# Reading a minibinder's interface with a MaoC-like protein

The starting design is a 63-residue minibinder that lays its third strand alongside a strand of its target, a MaoC-like domain-containing protein from Paramecium.

Target sequence: MKLRQIQYLFSQYHIGKLFKLERIFTEEDVRNYANLIKDFNPIHLDKQAASQSIFKERVVHGMLSASLFSTLVGTNFPGCIYLEQTINFKAPIFLDEQILAQVLIQDIKHTKGRQILKLNTTIEKMDQKIAVTGQATILIN

Starting binder: ESLVQKIARVGATGEAISFEEGGALIIIEGRPENPKEVQVRIINLDLPPDIAEASAELREENQ

Folding the sequences together gives this model.
């Protein structure tokens, strides 16, 4: 096994390792997502409907923002199998708002030559207010 | 009804739902600490039994 491959594996598999991703979801992103999943609730793209909602502004689909966890996990644990994800929507995320998605290795369990990782998954706003919390469990060989 | 629409409906009604789709169990419910906050749980059902057991044990140890 090459040194670089060993360092890669070691860096991904220790408790306390943190992966981050900054993102801004634009109107174009939200429109493309709405077309992809066929969710045309007007609170996401219609300014007048959103202004009359409890949010007062257009909001990013909660599952679109949570998809950043899959981006972080898939990028940093290539070939892993997602076993479970919990997602708690605590605050709205608005279009054009900068957010920070984070994945933290919280626990590692070894079973029959495999590893199961428990990950803490969060999305923060610029003022450090938490918009999304949750946990993921993944399998790596 | 899309997953996002289901989440919105649970948030509005407070009535939890669960269903299977694409080899996963999906549970949408209010959180025990704050029922007006919605939690989505997605559990992969197409796993070898030993992996499913280990995943469940890890879930229990950390709750």
């Amino acid at each position: 096994m090459k040194l670089r491959q060993i360092q890669y594996l070691f860096s991904q598999y220790h408790i306390g390792k943190l992966f981050k991703l900054e993102r801004i979801f634009t109107e174009e992103d939200v429109r493309n997502y709405a077309n992809l999943i066929k969710d045309f609730n007007p609170i996401h793209l219609d300014k007048q409907a959103a202004s009359q909602s409890i949010f007062k502004e257009r909001v990013v689909h909660g599952m679109l923002s949570a998809s950043l966890f899959s981006t972080l996990v898939g990028t940093n644990f290539p070939g892993c199998i997602y076993l479970e994800q919990t997602i708690n929507f605590k605050a709205p995320i608005f279009l054009d708002e900068q957010i920070l998605a984070q994945v933290l290795i919280q626990d590692i369990k070894h079973t029959k030559g495999r590893q199961i990782l428990k990950l803490n998954t969060t999305i923060e706003k610029m003022d450090q207010k938490i918009a999304v919390t949750g946990q993921a469990t993944i399998l790596i060989n | 009804e899309s997953l996002v629409q289901k989440i919105a409906r649970v948030g509005a009604t407070g009535e939890a739902i669960s269903f299977e789709e694409g080899g996963a169990l999906i549970i949408i419910e209010g959180r025990p600490e704050n029922p007006k906050e919605v939690q989505v749980r997605i559990i992969n059902l197409d796993l070898p039994p030993d992996i499913a057991e280990a995943s469940a044990e890890l879930r229990e140890e950390n709750q």

Binder residues Val38, Val40, Ile42 and Asn44 form backbone hydrogen bonds with target Phe89, Ile87, Gln85 and Leu83, respectively. The binder's first helix rests against target Met63, while its second lies across target Leu83, Arg114 and Ile116.

Every structure and effect on binding here is a computed estimate, plausible but never measured. Each variant is built on the best design so far, called the baseline, and compared with it. Residues belong to the binder unless marked as the target's.

## 1. R41H and N44Y

Q: What do R41H and N44Y do together in the third strand?

A: They are expected to reduce affinity, so the baseline stays. Arg41 forms a salt bridge with target Glu84, and Asn44 hydrogen-bonds to the backbone of target Tyr82 and Leu83. With both replaced, the binder cannot be placed reliably, and neither substitution can be blamed alone.

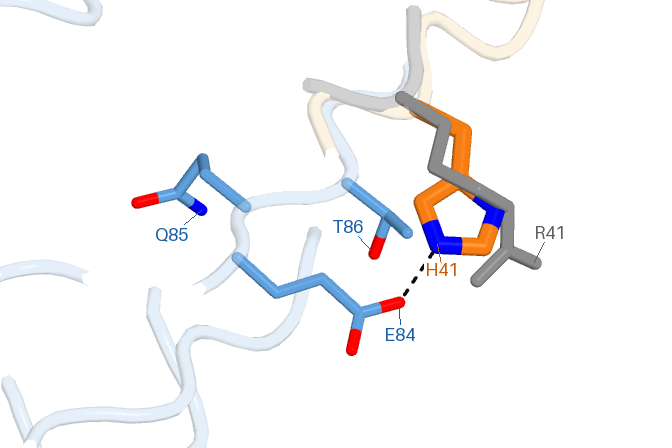
R41H near target Glu84, Gln85 and Thr86, with the old side chain gray, the new one orange and target residues blue. These views use one predicted model apiece and draw its polar contacts as dashes; the text goes by what most predictions agree on, which may be fewer bonds.

## 2. E37D

Q: Does shortening a loop's acidic side chain with E37D matter?

A: The predicted effect is neutral, and Glu37 stays. Aspartate keeps both the packing and the salt bridge with target Lys90, whose flexible side chain can presumably reach either acid.

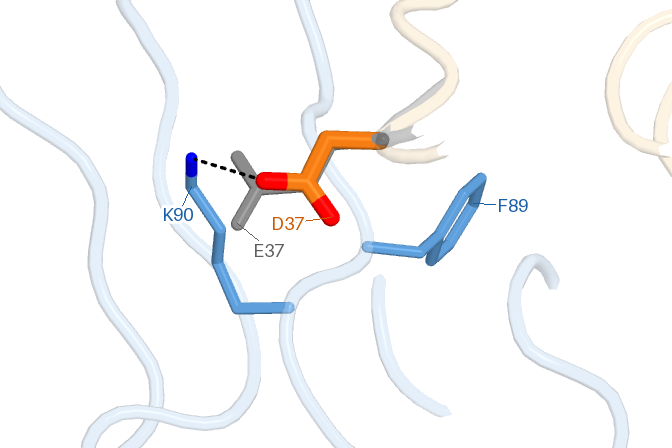
E37D beside target Phe89 and Lys90.

## 3. V40Q

Q: How does V40Q fare in the middle of the paired strand?

A: It is predicted to weaken binding and is dropped. Val40 pairs with the backbone of target Ile87, whereas the variant has no dependable docked position. Branched valine favors strands, so a longer, polar glutamine may support the pairing less well.

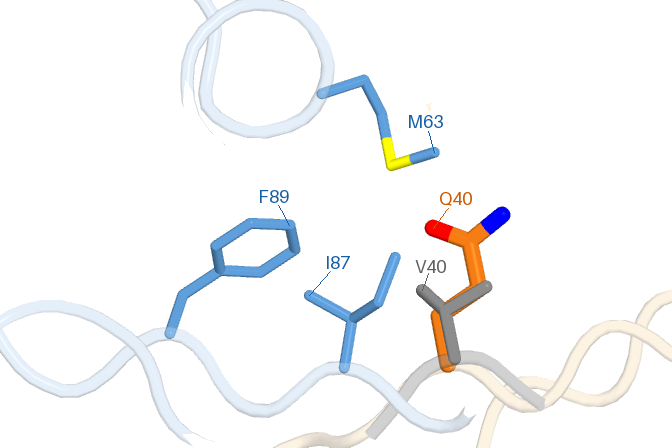
V40Q with target Met63, Ile87 and Phe89.

## 4. V4D

Q: What happens when V4D puts an acid in the first helix?

A: It is expected to enhance affinity greatly and becomes the baseline. Val4 simply rests against target Asp39 and Met63. Asp4 contacts target His61 and Met63 and hydrogen-bonds to the backbone of target Gly62 and Met63. Ser2 and Gln5 also engage target Asp39.

Backbone amides at the start of a helix are good partners for a carboxylate, which probably outweighs the like charge of target Asp39 nearby.

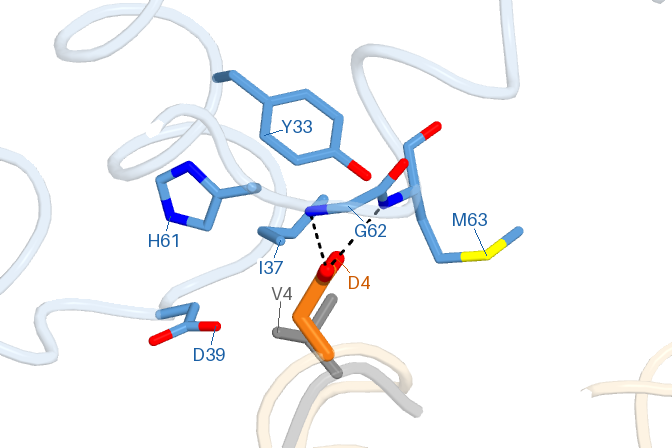
V4D among target Tyr33, Ile37, Asp39, His61, Gly62 and Met63.

## 5. L25R and I43R

Q: What comes of two strand arginines, L25R and I43R?

A: Predicted affinity holds level, and neither is kept. Position 25 has no lasting target contact either way. Arg43 adds a salt bridge to target Glu84, which Ile43 only leans against, but Arg41 loses its own bridge there, suggesting an even trade.

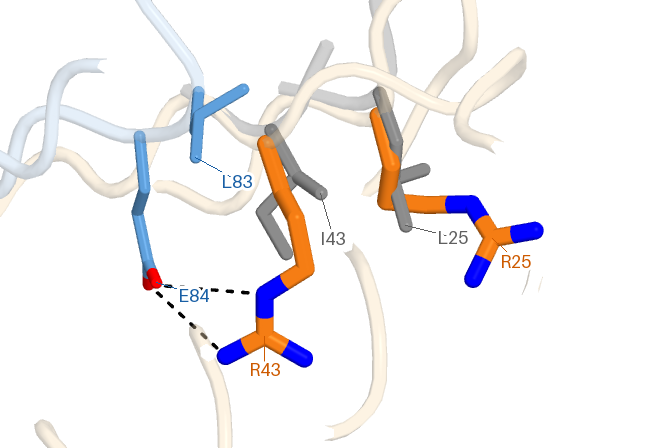
I43R and L25R, with target Leu83 and Glu84.

## 6. L58Y

Q: How does the second helix respond to L58Y?

A: This variant is expected to be a stronger binder and takes over as the baseline. Leu58 touches target Ile116, while tyrosine also reaches target Lys109 and Thr137. Its broad ring and polar tip seem suited to this patch of mixed greasy and polar groups.

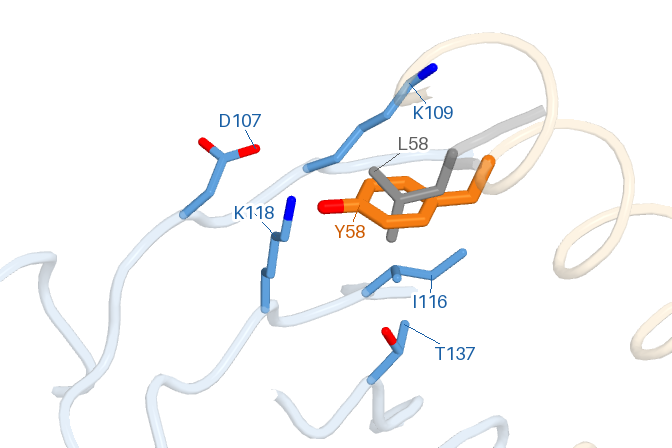
L58Y near target Asp107, Lys109, Ile116, Lys118 and Thr137.

## 7. Y58P

Q: What about Y58P at the same position?

A: The predicted effect is strongly negative, so Tyr58 remains. Proline only grazes target Lys109, and the salt bridges from Arg59 to target Glu84 and from Glu61 to target Lys109 disappear, though some contacts form elsewhere. Lacking an amide hydrogen, proline probably distorts the helix as well.

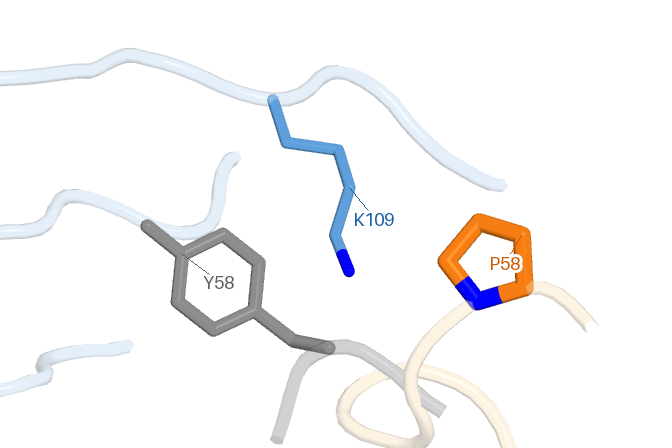
Y58P by target Lys109, with the old binder laid onto the new pose.

## 8. L3K

Q: Does L3K in the first helix make a difference?

A: Binding is predicted to stay about the same, and Leu3 is retained. Both residues lie against target Met63, so lysine's hydrocarbon stem may stand in for leucine.

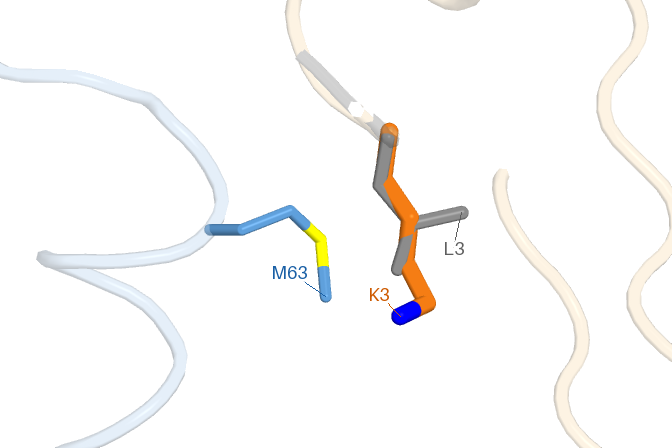
L3K next to target Met63.

## 9. Q5R

Q: What does Q5R bring to the first helix?

A: No real change in affinity is expected, and the baseline stands. Gln5 already touches target Asp39, and arginine adds a salt bridge to it and contact with target Asn41. The contacts alone do not explain why these additions bring no benefit.

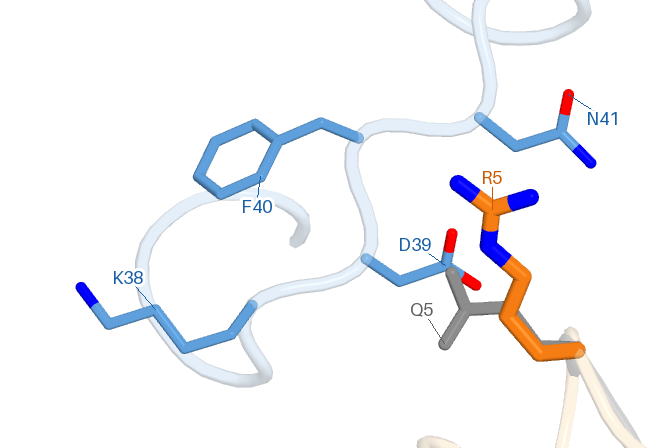
Q5R alongside target Lys38, Asp39, Phe40 and Asn41.

## 10. D4R

Q: What follows from reversing a charge with D4R?

A: The variant is expected to be a weaker binder, so Asp4 stays. Arginine gives up the hydrogen bonds to target Gly62 and Met63 and meets target Ile43 instead, while Ser2 and Gln5 release target Asp39. Removing a like-charge pairing apparently cannot repay the loss of a hydrogen-bond acceptor.

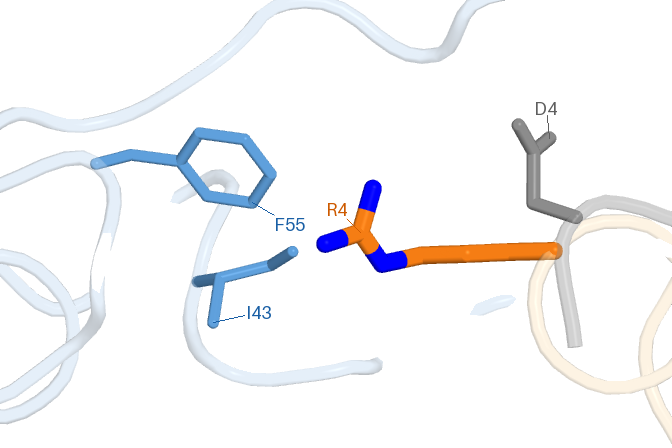
D4R with target Ile43 and Phe55, the old binder overlaid on the new pose.

## 11. V40Y and S55G

Q: How do V40Y in the third strand and S55G in the second helix combine?

A: They are predicted to weaken binding sharply and are discarded. Tyr40 keeps the backbone pairing and adds packing against target Met63 and Ile87, but Asp4 loses its hold on target His61 and Gly62. Gly55 retains little of serine's contact with target Leu83. The ring may crowd the Asp4 site, or glycine may loosen its helix, and this pair cannot separate the two.

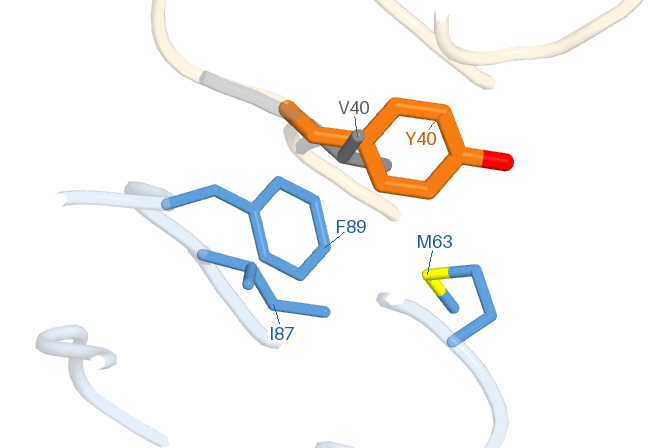
V40Y against target Met63, Ile87 and Phe89.

## 12. D4A

Q: What if D4A trims position 4 to a methyl group?

A: This is expected to reduce affinity and is not kept. Alanine just brushes target Asp39 and cannot make aspartate's hydrogen bonds. Ser2 and Gln5 again lose their contacts, suggesting that Asp4 positions this whole end of the binder.

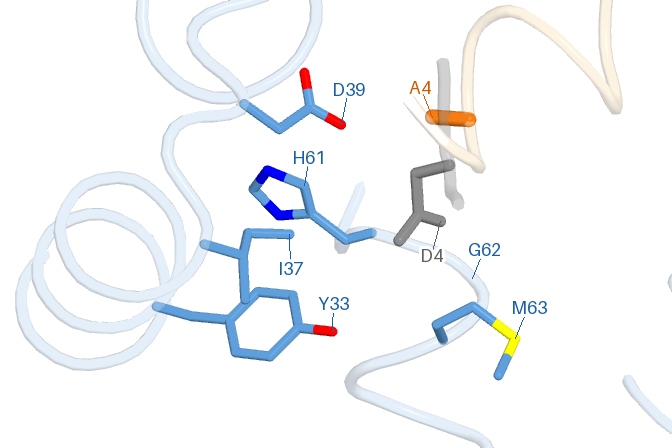
D4A among target Tyr33, Ile37, Asp39, His61, Gly62 and Met63.

## 13. S2R and I7G

Q: Where do S2R and I7G, near the amino terminus, leave the design?

A: It is expected to be a much weaker binder, and the baseline holds. Ser2 hydrogen-bonds to target Asp39, and Ile7 sits against target Met63 and Phe89. Without them, no trustworthy binding arrangement emerges. Lost contacts or a helix destabilized by glycine could be responsible.

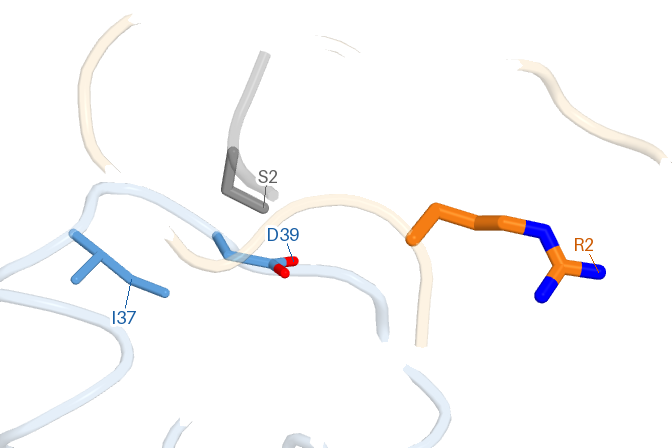
S2R near target Ile37 and Asp39, with the variant laid onto the earlier design's pose.

## 14. I7N

Q: How does the polar substitution I7N fare alone?

A: The predicted effect is negligible, and Ile7 stays. Asparagine makes only glancing contact with target Met63 and Phe89, while Asp4 gains packing against target Gly62. Isoleucine's close fit therefore seems dispensable.

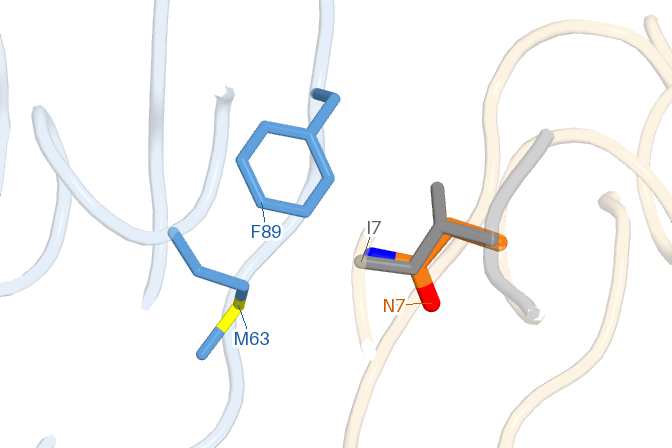
I7N facing target Met63 and Phe89.

## 15. E29Q

Q: Does removing a second-strand charge with E29Q matter?

A: Affinity is expected to be essentially unchanged, so Glu29 remains. Neither side chain touches the target consistently, which likely explains the indifference.

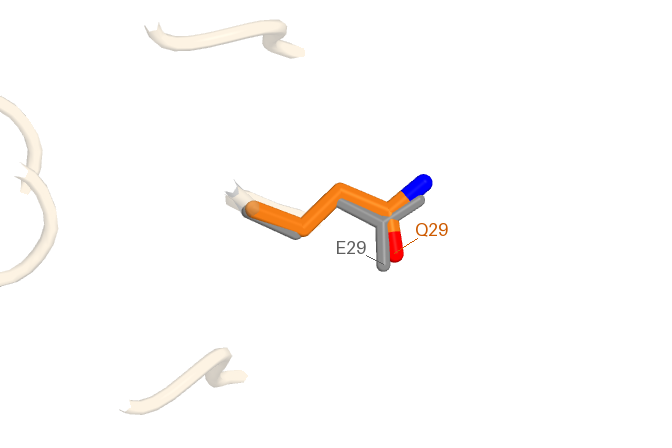
E29Q, with no target residue close enough to draw.

## 16. G30L and A54L

Q: What do two leucines, G30L and A54L, do?

A: They are predicted to strengthen binding, and both join the baseline. In the second helix, Ala54 only skims target Arg114 and Ile116, whereas Leu54 settles against target Lys112. Ile51 gains contact with target Leu139, though Gln39 loses packing against target Asn88. Position 30 makes no steady target contact, but replacing glycine may stabilize the second strand. Either substitution could supply the gain.

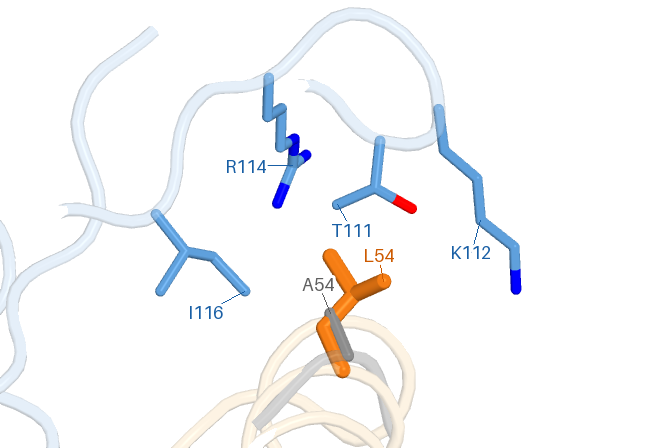
A54L near target Thr111, Lys112, Arg114 and Ile116.

## 17. L3R and D4N

Q: How does the first helix take L3R with D4N?

A: The pair is expected to reduce affinity severely and is set aside. Arg3 leaves target Met63 for a faint touch on target Tyr82, Asn4 holds no stable contact, and Ser2 and Gln5 lose target Asp39. Asparagine is about aspartate's size, so the missing charge may matter, although Arg3 could share the blame.

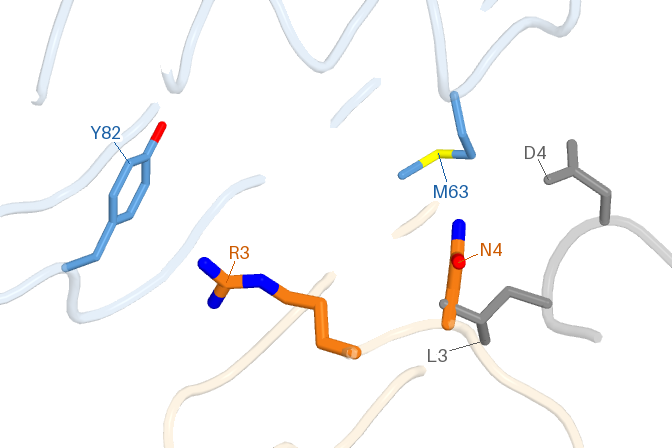
D4N and L3R with target Met63 and Tyr82, the old binder overlaid on the new pose.

## 18. I43R

Q: What does I43R do by itself?

A: Its predicted effect is neutral, and Ile43 is kept. Arginine again adds a salt bridge to the packing against target Glu84, and this time Arg59 loses its bridge. The binder's arginines appear to compete for the same acid.

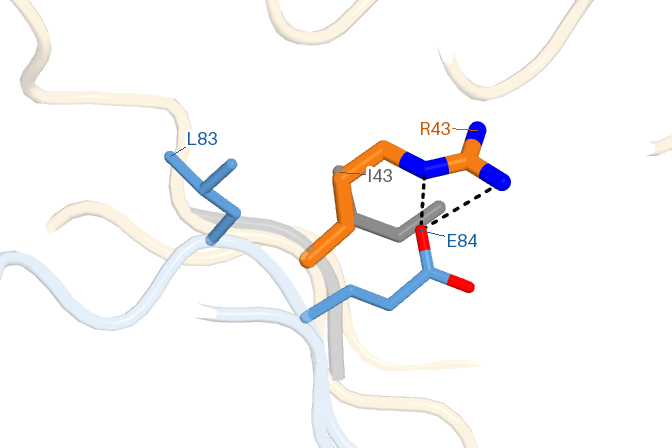
I43R beside target Leu83 and Glu84.

## 19. I42V

Q: Does I42V alter the paired strand's performance?

A: This variant is expected to bind about equally well, leaving the baseline in place. Both residues favor strands and pair with target Gln85 through the backbone, so the extra carbon seems unimportant.

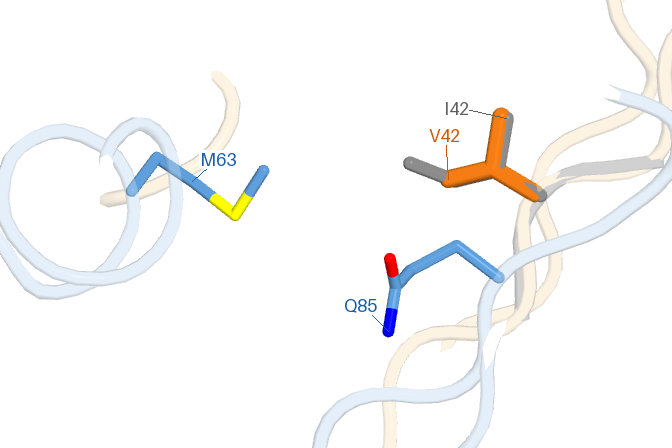
I42V with target Met63 and Gln85.

## The resulting design

The best design carries V4D, G30L, A54L and L58Y, and is expected to be a far stronger binder than the start, with a confidently predicted interface.

Final binder: ESLDQKIARVGATGEAISFEEGGALIIIELRPENPKEVQVRIINLDLPPDIAELSAEYREENQ

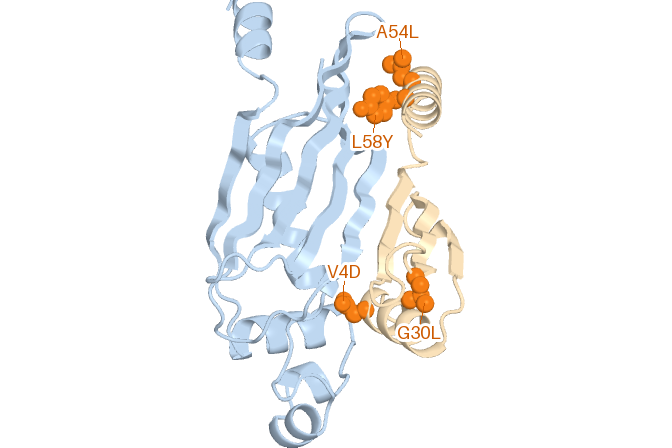
The final complex, with the target pale blue, the binder pale orange and side chains that differ from the start as orange spheres.

## What this target wants

The predictions favor a binder strand that pairs through positions 38, 40, 42 and 44 with the target strand from Leu83 to Phe89. Compact, branched side chains suit it: valine at 40, and isoleucine or valine at 42. Either acid at 37 can meet target Lys90, and arginines at 41 and 59 already serve target Glu84.

In the first helix, the clearest predicted preference is aspartate at 4, bonded to the backbone of target Gly62 and Met63, with Ser2 reaching target Asp39. Positions 3 and 7 are more forgiving, accepting lysine and asparagine respectively. In the second helix, tyrosine is favored at 58 to span target Lys109, Ile116 and Thr137. Leucine at 54 is favored together with leucine at 30.

The predictions argue against replacing Asp4, or placing glutamine at 40 or proline at 58. Helix glycines, tyrosine at 40, and R41H with N44Y also warrant caution, though they appear only in paired substitutions. Extra salt bridges from positions 5 and 43 offer no predicted gain.